# Side-chain swaps in a minibinder against a bacterial small RNA 2'-O-methyltransferase

The target was a bacterial small RNA 2'-O-methyltransferase, or possibly one domain of it. Its binding site comprised a β-strand available for backbone pairing, a largely hydrophobic sheet surface, and neighboring loops and helices.

Target sequence: MLHGALTNRDRRLAGFDAAGVVEVIEHIDPPMLDAFASALFGAARPKTIVLTTPNVEYNAKFEAPHGHRLRHADHRFEWSRAEFEAWAREMADRFRYELRIDGIGDSDPEFGPPTQMAVFTCS

Starting minibinder of 68 residues: QLSSFLELMLEEFKKAIREQLPDEEELEEILEELEAIFETWPSMGVKPRRVILIVGGGTVFPAENDNQ

Modelled complex:
């Protein structure tokens, strides 16, 4: 668990030129998400960041292992595709990254992929 | 850096994740996403030397291709 590092990491994250942020933001309390983003996108500034999070719209396709509560009970929030893209674009604009949105897993024609992926790049 | 180096780095990350994330449901999901991420960097022409993974509730896995 990275709790201590997240609170003191402006220097510990320095020097990485690529970051993978895998299923992280949905575990962060919403008031602390801006601090995480500032540390990652603002202070550390890897040349590329790939970030993944669930697509809440996909939950309609299955009862999941615990139905919808598994993904809700384990997460602070889950975003629709529109919500994730809006947040990712705000991060890209604010911290001057270029952004591309992709998906991971078999996409449903109506609900999209089970996992959303944002690829951030800065020069 | 060579794509083989990125493959070695991926395998090191997988090993570390298996050792620290014993929940099989979470593990399988994370490993699939990790592979997608590691395919993304070469497709962009990116050859990272120092990679950090932040996974789940904040577990961190640093790795670097630090040749002298």
């Amino acid at each position: 668990m990275l709790h201590g590092a997240l609170t003191n990491r402006d220097r510990r994250l320095a020097g990485f030129d690529a970051a993978g942020v895998v299923e992280v933001i949905e575990h962060i309390d919403p008031p602390m998400l801006d601090a995480f983003a500032s540390a990652l996108f603002g202070a550390a500034r890897p040349k590329t960041i790939v970030l993944t999070t669930p697509n809440v719209e996909y939950n309609a396709k299955f009862e999941a292992p615990h139905g919808h509560r598994l993904r809700h009970a384990d997460h602070r929030f889950e975003w629709s595709r529109a919500e994730f893209e809006a947040w990712a674009r705000e991060m890209a604009d604010r911290f001057r990254y270029e952004l591309r949105i992709d998906g991971i897993g078999d996409s449903d024609p109506e609900f999209g992929p089970p996992t959303q992926m944002a690829v951030f790049t800065c020069s | 850096q060579l794509s083989s180096f990125l493959e070695l780095m991926l395998e090191e990350f997988k090993k570390a994740i298996r050792e620290q994330l014993p929940d099989e449901e979470e593990l399988e999901e994370i490993l699939e996403e990790l592979e997608a991420i590691f395919e993304t960097w070469p497709s962009m022409g990116v050859k990272p030397r120092r990679v950090i993974l932040i996974v789940g509730g904040g577990t961190v896995f640093p790795a670097e291709n630090d040749n002298q």

All structures and binding effects described here were predicted by computation, and none was measured.

In the starting model, the binder's first strand paired with target A18, G20 and V22, while its second helix lay across target V22, V50, I104 and V119. Each mutant was made from the best design so far, called the reference, and compared with it. Residues belong to the binder unless assigned to the target.

## 1. E33->Y/I54->L

In the second helix, E33 touched target V22, E23, I104 and T115 and hydrogen-bonded to target T52. In the first strand, I54 rested against target V24 and F36. The mutant was predicted to bind far worse.

The binder shifted, with Y33 meeting target I104 and M117. L54 kept the backbone pairing but lost target V24. Either the bulky ring or leucine's different branching may have spoiled the fit.

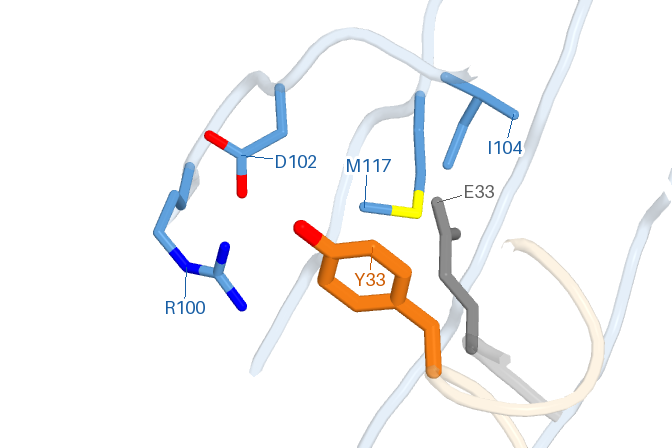
E33->Y near target I104 and M117, with the old binder laid onto the new pose, the old side chain gray, the new one orange and target residues blue. The close-ups each come from a single predicted structure, whose polar contacts are dashed; the text counts only contacts that most of the models share.

## 2. E25->D/E33->L/V51->I/T59->E

E33 sat close to the like-charged target E23, whereas E25, earlier in the helix, had no lasting contact. On the strands, V51 grazed target F16 and A18, and T59 grazed target L2. Computed binding was essentially unchanged, and the reference stood.

L33 covered the same residues as glutamate, and I37 gained contact with target V22 and T52. Relief of charge repulsion may have offset the lost hydrogen bond, although the accompanying swaps obscured this.

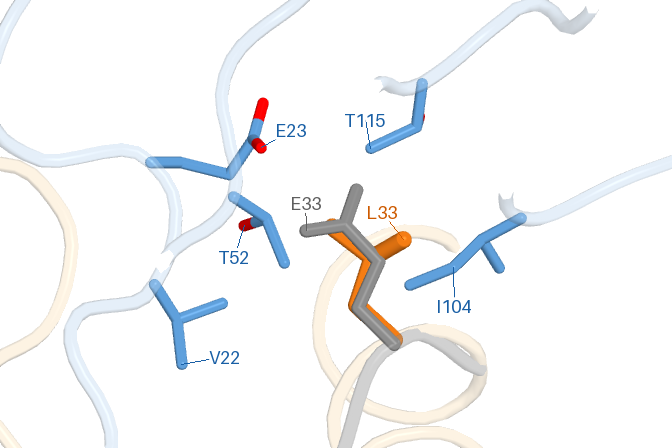
E33->L among target V22, E23, T52, I104 and T115.

## 3. I52->T/V55->T

Both swaps lay in the first strand, where I52 nestled against target L13, F16 and A19, and V55 brushed target V22 and V24. The calculation strongly disfavored the pair.

No reliable binding pose emerged. Threonine suits a β-strand, but its hydroxyl is costly to bury without a partner, which probably mattered in the hydrophobic patch around position 52.

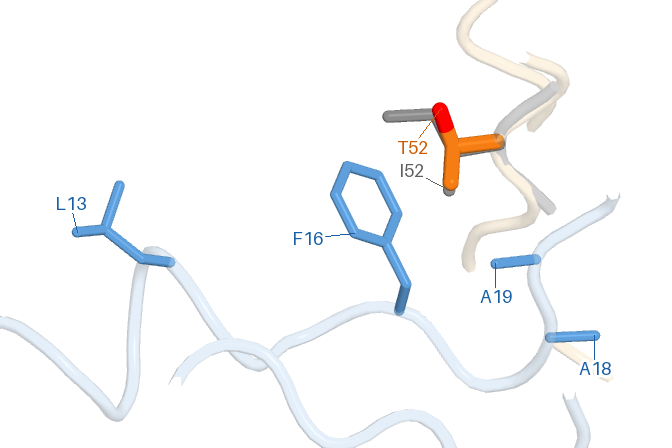
I52->T beside target L13, F16, A18 and A19.

## 4. M44->L

M44, late in the second helix, leaned on target V119. The mutant was a better predicted binder and became the reference.

L44 retained target V119 and also reached target T121. Leucine is branched and less flexible than methionine, so it may have covered this part of the sheet while giving up less freedom of movement.

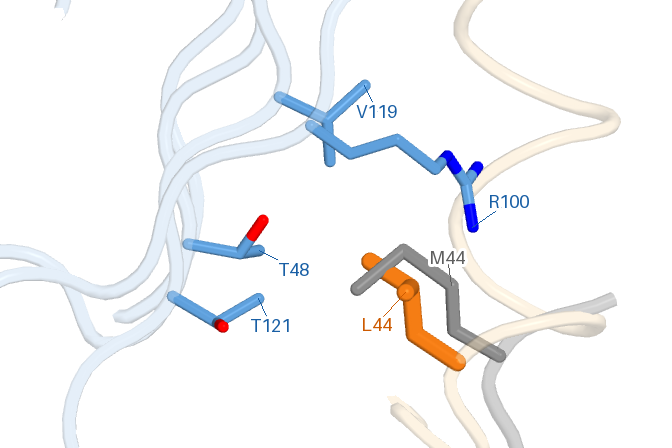
M44->L near target T48, R100, V119 and T121.

## 5. I54->R/G58->Q

I54 had paired with the backbone of target G20 and V22 and faced target V24 and F36. G58, in the second strand, only skimmed target H3. Computed binding went down sharply.

The binder could not be placed with confidence. A long, charged arginine in nonpolar surroundings was a plausible cause, though losing glycine's flexibility could also have distorted the neighboring loop.

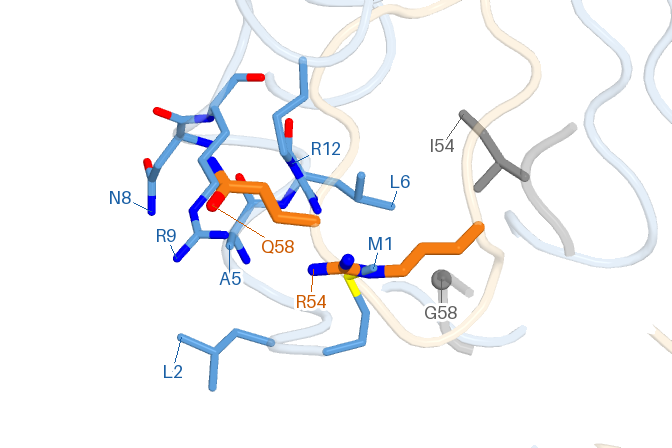
I54->R/G58->Q laid onto the earlier design's pose, near target M1, L2, L6, R9 and R12.

## 6. P48->L

P48 touched target A18 from the loop joining the second helix to the first strand. This swap alone gave a much poorer predicted binder.

With no dependable pose, contacts could not explain the loss. Proline restricts the backbone and may have held the helix and strand in a suitable arrangement.

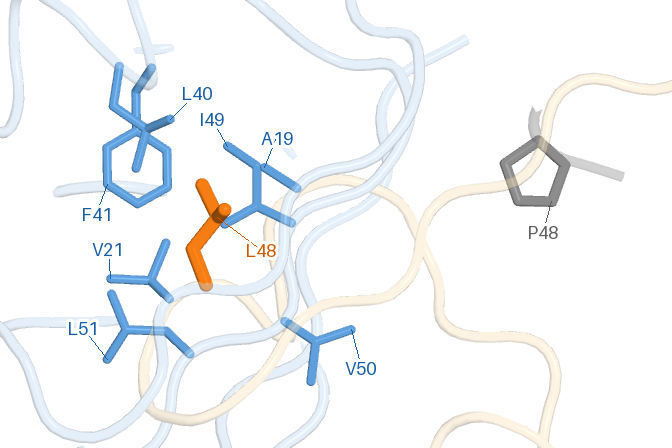
P48->L laid onto the earlier design's pose, near target A19, V21, F41 and V50.

## 7. I30->T/L44->F

Along the second helix, I30 contacted target V22, and L44 contacted target V119 and T121. The combination was heavily disfavored by the calculation.

T30 made no persistent contact, and F44 lay against target V50 and V119. S43 gained a hydrogen bond to target R100, but T40 lost target V119 and P48 lost target A18. The ring may have displaced its neighbors while threonine removed useful hydrophobic surface, but these effects were not separated.

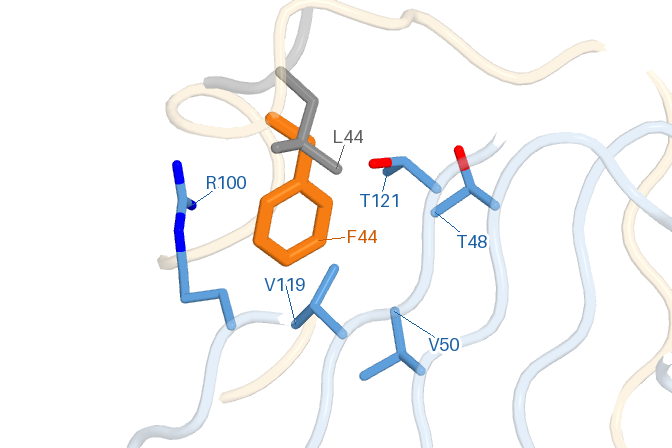
L44->F near target V50, R100, V119 and T121.

## 8. V55->T

V55, in the first strand, made only glancing contact with target V22 and V24. With threonine there, the design was predicted to bind worse.

T55 lightly touched those residues and target E23. Elsewhere, I37 gained target T52 and W41 hydrogen-bonded to target T48, so the contacts did not explain the decline. Its smaller size than in mutant 3 suggested that I52->T had added to that earlier loss.

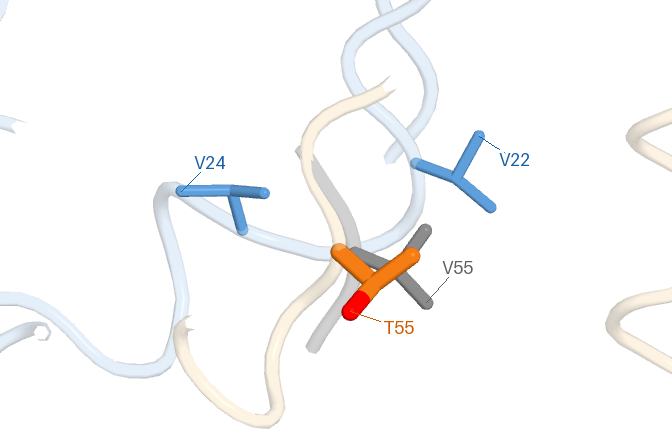
V55->T beside target V22 and V24.

## 9. T40->F/W41->Y/L44->Y/R50->Q

On the helix, T40 touched target V119, W41 covered target A18, T48 and V50, and L44 met target V119 and T121. In the strand, R50 lay against target G15 and F16 and hydrogen-bonded to target G15, D17 and A18. Computed binding fell steeply.

No trustworthy pose was obtained. Aromatic rings at both 40 and 44 may have crowded the helix against the sheet, but no single swap could be blamed.

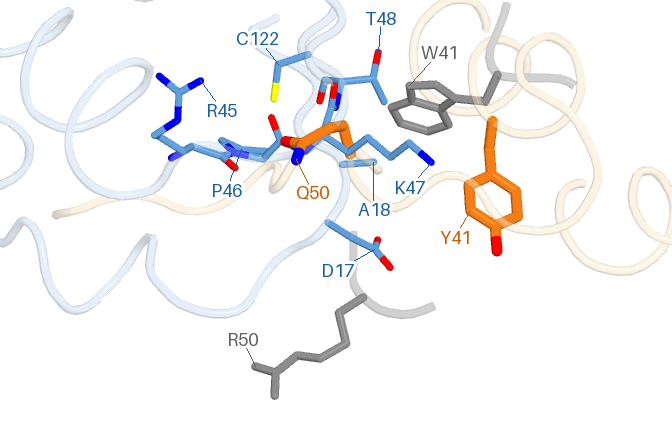
R50->Q and W41->Y laid onto the earlier design's pose, near target D17, A18, K47 and T48.

## 10. L44->A

This swap cut the leucine resting on target V119 and T121 back to a methyl group. The result was a far poorer predicted binder.

A44 had no stable contact, and the binder moved. E33 left target V22 and E23, while F13 and I17 met target V22 and Q20 met target E23. A sufficiently large side chain at 44 therefore seemed to help position the whole helix.

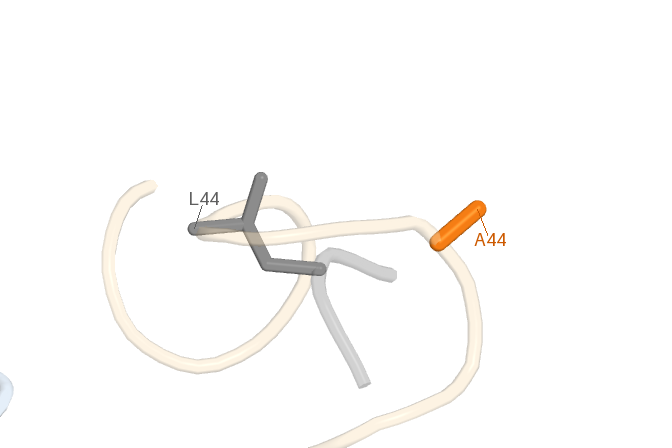
L44->A with the old binder laid onto the new pose and no target residue close enough to draw.

## 11. L27->A/E29->R/E33->L/P62->T

Helix residues L27 and E29 had no lasting contacts in the reference. E33 sat beside the acidic target E23 and hydrogen-bonded to target T52 and T115, while P62, in the second strand, touched target F16. Computed binding went up, and all four swaps entered the reference.

R29 formed a salt bridge with target E23, L33 fitted against target V22, E23, I104 and T115, and T62 kept target F16. I37 gained target V22 and T52, and T40 gained target V50. Since E33->L had also appeared in the neutral mutant 2, the salt bridge was an attractive explanation, although no mutant isolated it.

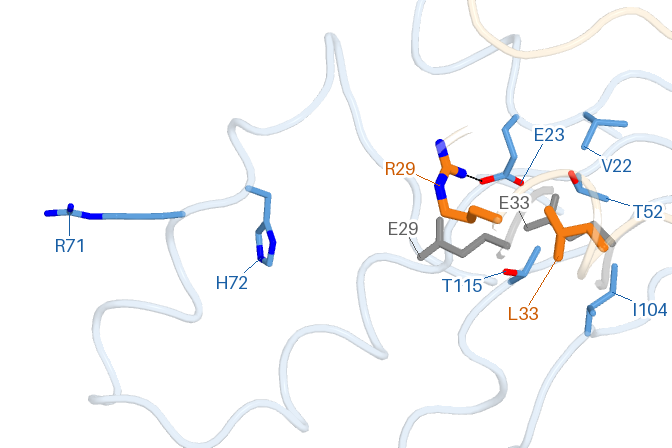
E33->L and E29->R near target V22, E23, T52, I104 and T115.

## 12. G56->W

G56, in the loop after the first strand, shared a backbone hydrogen bond with target V22. The mutant was predicted to bind much worse.

W56 reached target H27 and D74, but the backbone bond disappeared. I54 also lost target V24, and T40 lost target M117. Glycine probably allowed a close approach or backbone shape that tryptophan could not match.

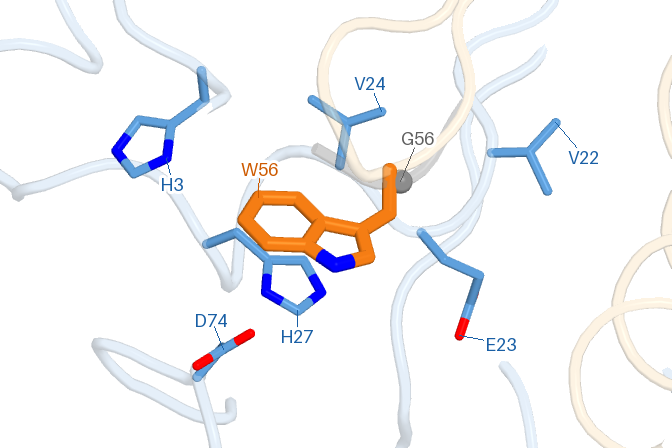
G56->W near target V22, V24, H27 and D74.

## 13. W41->A

From the second helix, W41 spread over target A18, T48 and V50 and hydrogen-bonded to target T48. Computed binding went down.

A41 made no sustained contact, and the helix lost packing at I37, T40 and L44. A new backbone bond between G56 and target E23 did not compensate. The broad indole ring apparently helped seat the helix on the sheet.

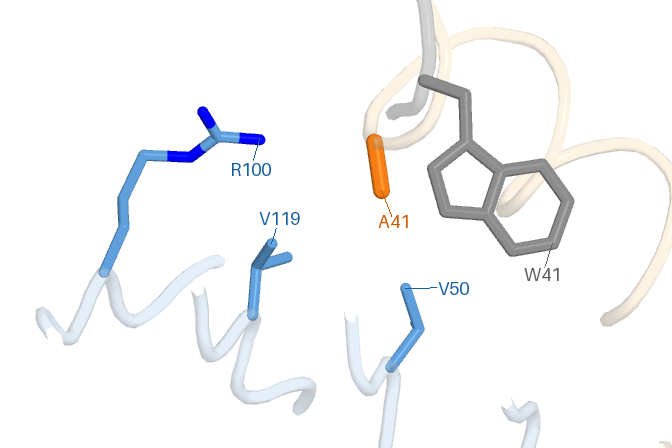
W41->A near target V50, R100 and V119, with the old binder laid onto the new pose.

## 14. R50->E/L53->S/I54->L/T62->S

In the strands, R50 and T62 touched target F16, with R50 also bonding to the backbone of target G15. L53 covered target G20, and I54 contacted target L6 and V24. The calculation disfavored this mutant by a wide margin.

Its pose was too uncertain to assign contacts. An acid near target D17 could have been repelled, and serine would have offered less hydrophobic cover. I54->L had now featured in two large losses, though never alone.

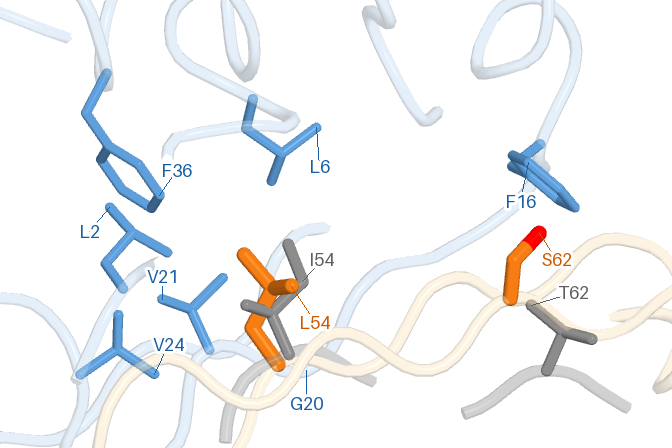
I54->L and T62->S near target L6, F16, V24 and F36.

## 15. L44->Q

In the current reference, L44 rested on target T121. Glutamine made the design a poorer predicted binder.

Q44 kept that contact and hydrogen-bonded to target T48, while T40 lost target M117. The new bond may not have repaid the cost of removing an amide from water. Together with methionine and alanine, this result suggested that size, shape and hydrophobicity all mattered here.

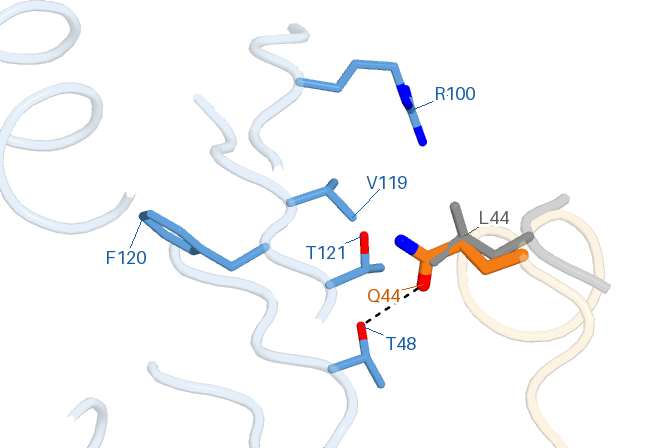
L44->Q near target T48, V119 and T121.

## 16. V51->M/V55->Y

These first-strand valines contacted target A18 and V22, respectively. Replacing both sent computed binding far down.

M51 kept target A18, but Y55 only grazed target V22 and V24. W41, L44 and V46 gained contacts, whereas I30 lost target E23 and T40 lost target V50 and M117. The larger side chains may have disturbed how the helix and strand fitted together on the target.

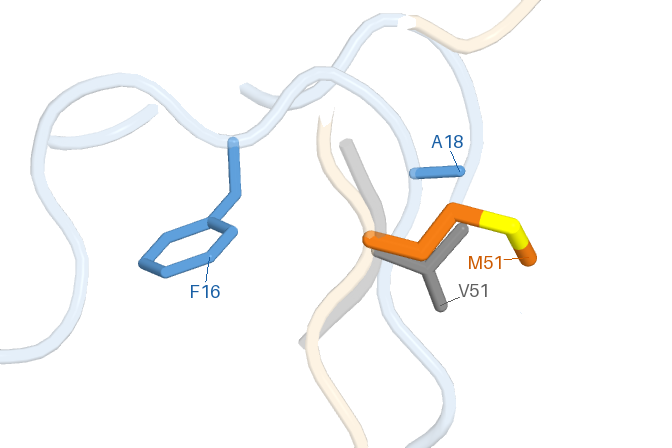
V51->M beside target F16 and A18.

## 17. W41->Y/R50->Q/I52->E/V55->L

W41 covered target A18, T48 and V50. Along the strand, R50 bonded to the backbone of target G15, I52 touched target F16 and A19, and V55 met target V22. The mutant was predicted to bind far worse.

Y41 and L55 preserved their packing, and the strand stayed paired. The side-chain hydrogen bonds of Y41 and Q50 went instead to the backbone of target A19 and F16, respectively. E52 lost target A19, and both I30 and I37 lost target V22. A charge in the hydrophobic patch at 52 was a likely contributor, consistent with mutant 3 but not tested separately.

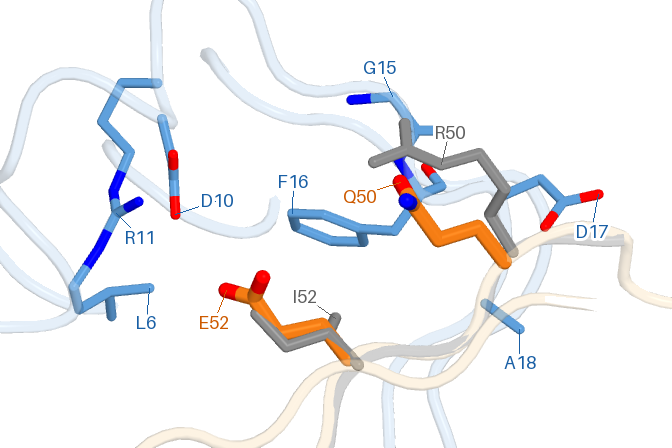
R50->Q and I52->E near target G15, F16, D17 and A18.

## 18. R49->K/V60->M

Loop residue R49 bonded through its backbone to target D17, and V60, in the second strand, skimmed target H3, G4 and L6. The calculation favored the mutant, and both swaps were carried forward.

K49 kept the backbone bond, while M60 settled against target R12 and L13. I30 lost target E23, and I54 lost target V24. Methionine's longer reach to this target helix plausibly supplied the gain, although a contribution from lysine could not be excluded.

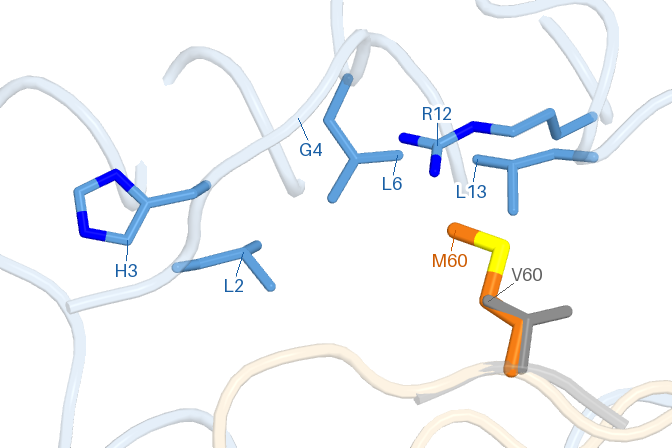
V60->M near target H3, G4, L6, R12 and L13.

## The resulting design and the target's preferences

Mutant 18 was the best design overall. It carried L27->A/E29->R/E33->L/M44->L/R49->K/V60->M/P62->T and was predicted to bind far better than the start, with a confidently modelled interface.

Final sequence: QLSSFLELMLEEFKKAIREQLPDEEEAERILELLEAIFETWPSLGVKPKRVILIVGGGTMFTAENDNQ

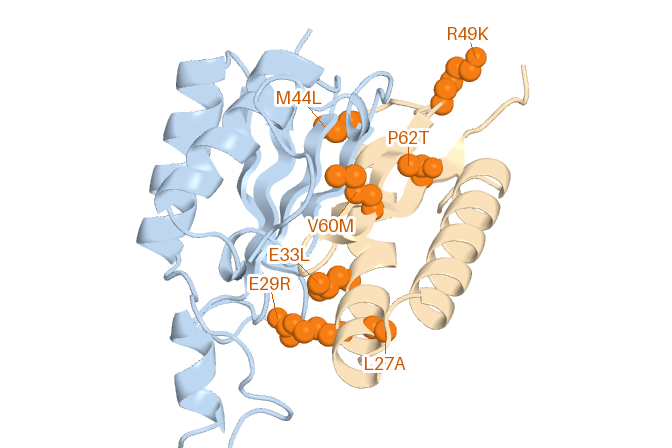
The whole final complex, with the target pale blue, the binder pale orange and side chains that differ from the start as orange spheres.

The predictions favored a binder whose backbone at positions 49 to 56 hydrogen-bonded along target D17 to V22, flanked by proline at 48 and ending in glycine at 56. The best design kept R50 beside target G15 and F16, isoleucines at 52 and 54 facing target F16, A19 and F36, and compact valines at 51 and 55. On the helix, the calculation preferred a broad tryptophan at 41 over target T48 and V50, and leucine at 44 near target T121. Arginine at 29 opposite target E23, leucine at 33 against target I104, and methionine at 60 against target R12 and L13 were favored only as parts of combined swaps.

The predictions argued against replacing P48 with leucine, adding tryptophan's bulk at 56, trimming 41 or 44 to alanine, and making 44 or 55 polar. Less directly, the combined mutants argued against polar or charged residues at 52 to 54 and aromatic rings at 33, 40, 44 or 55.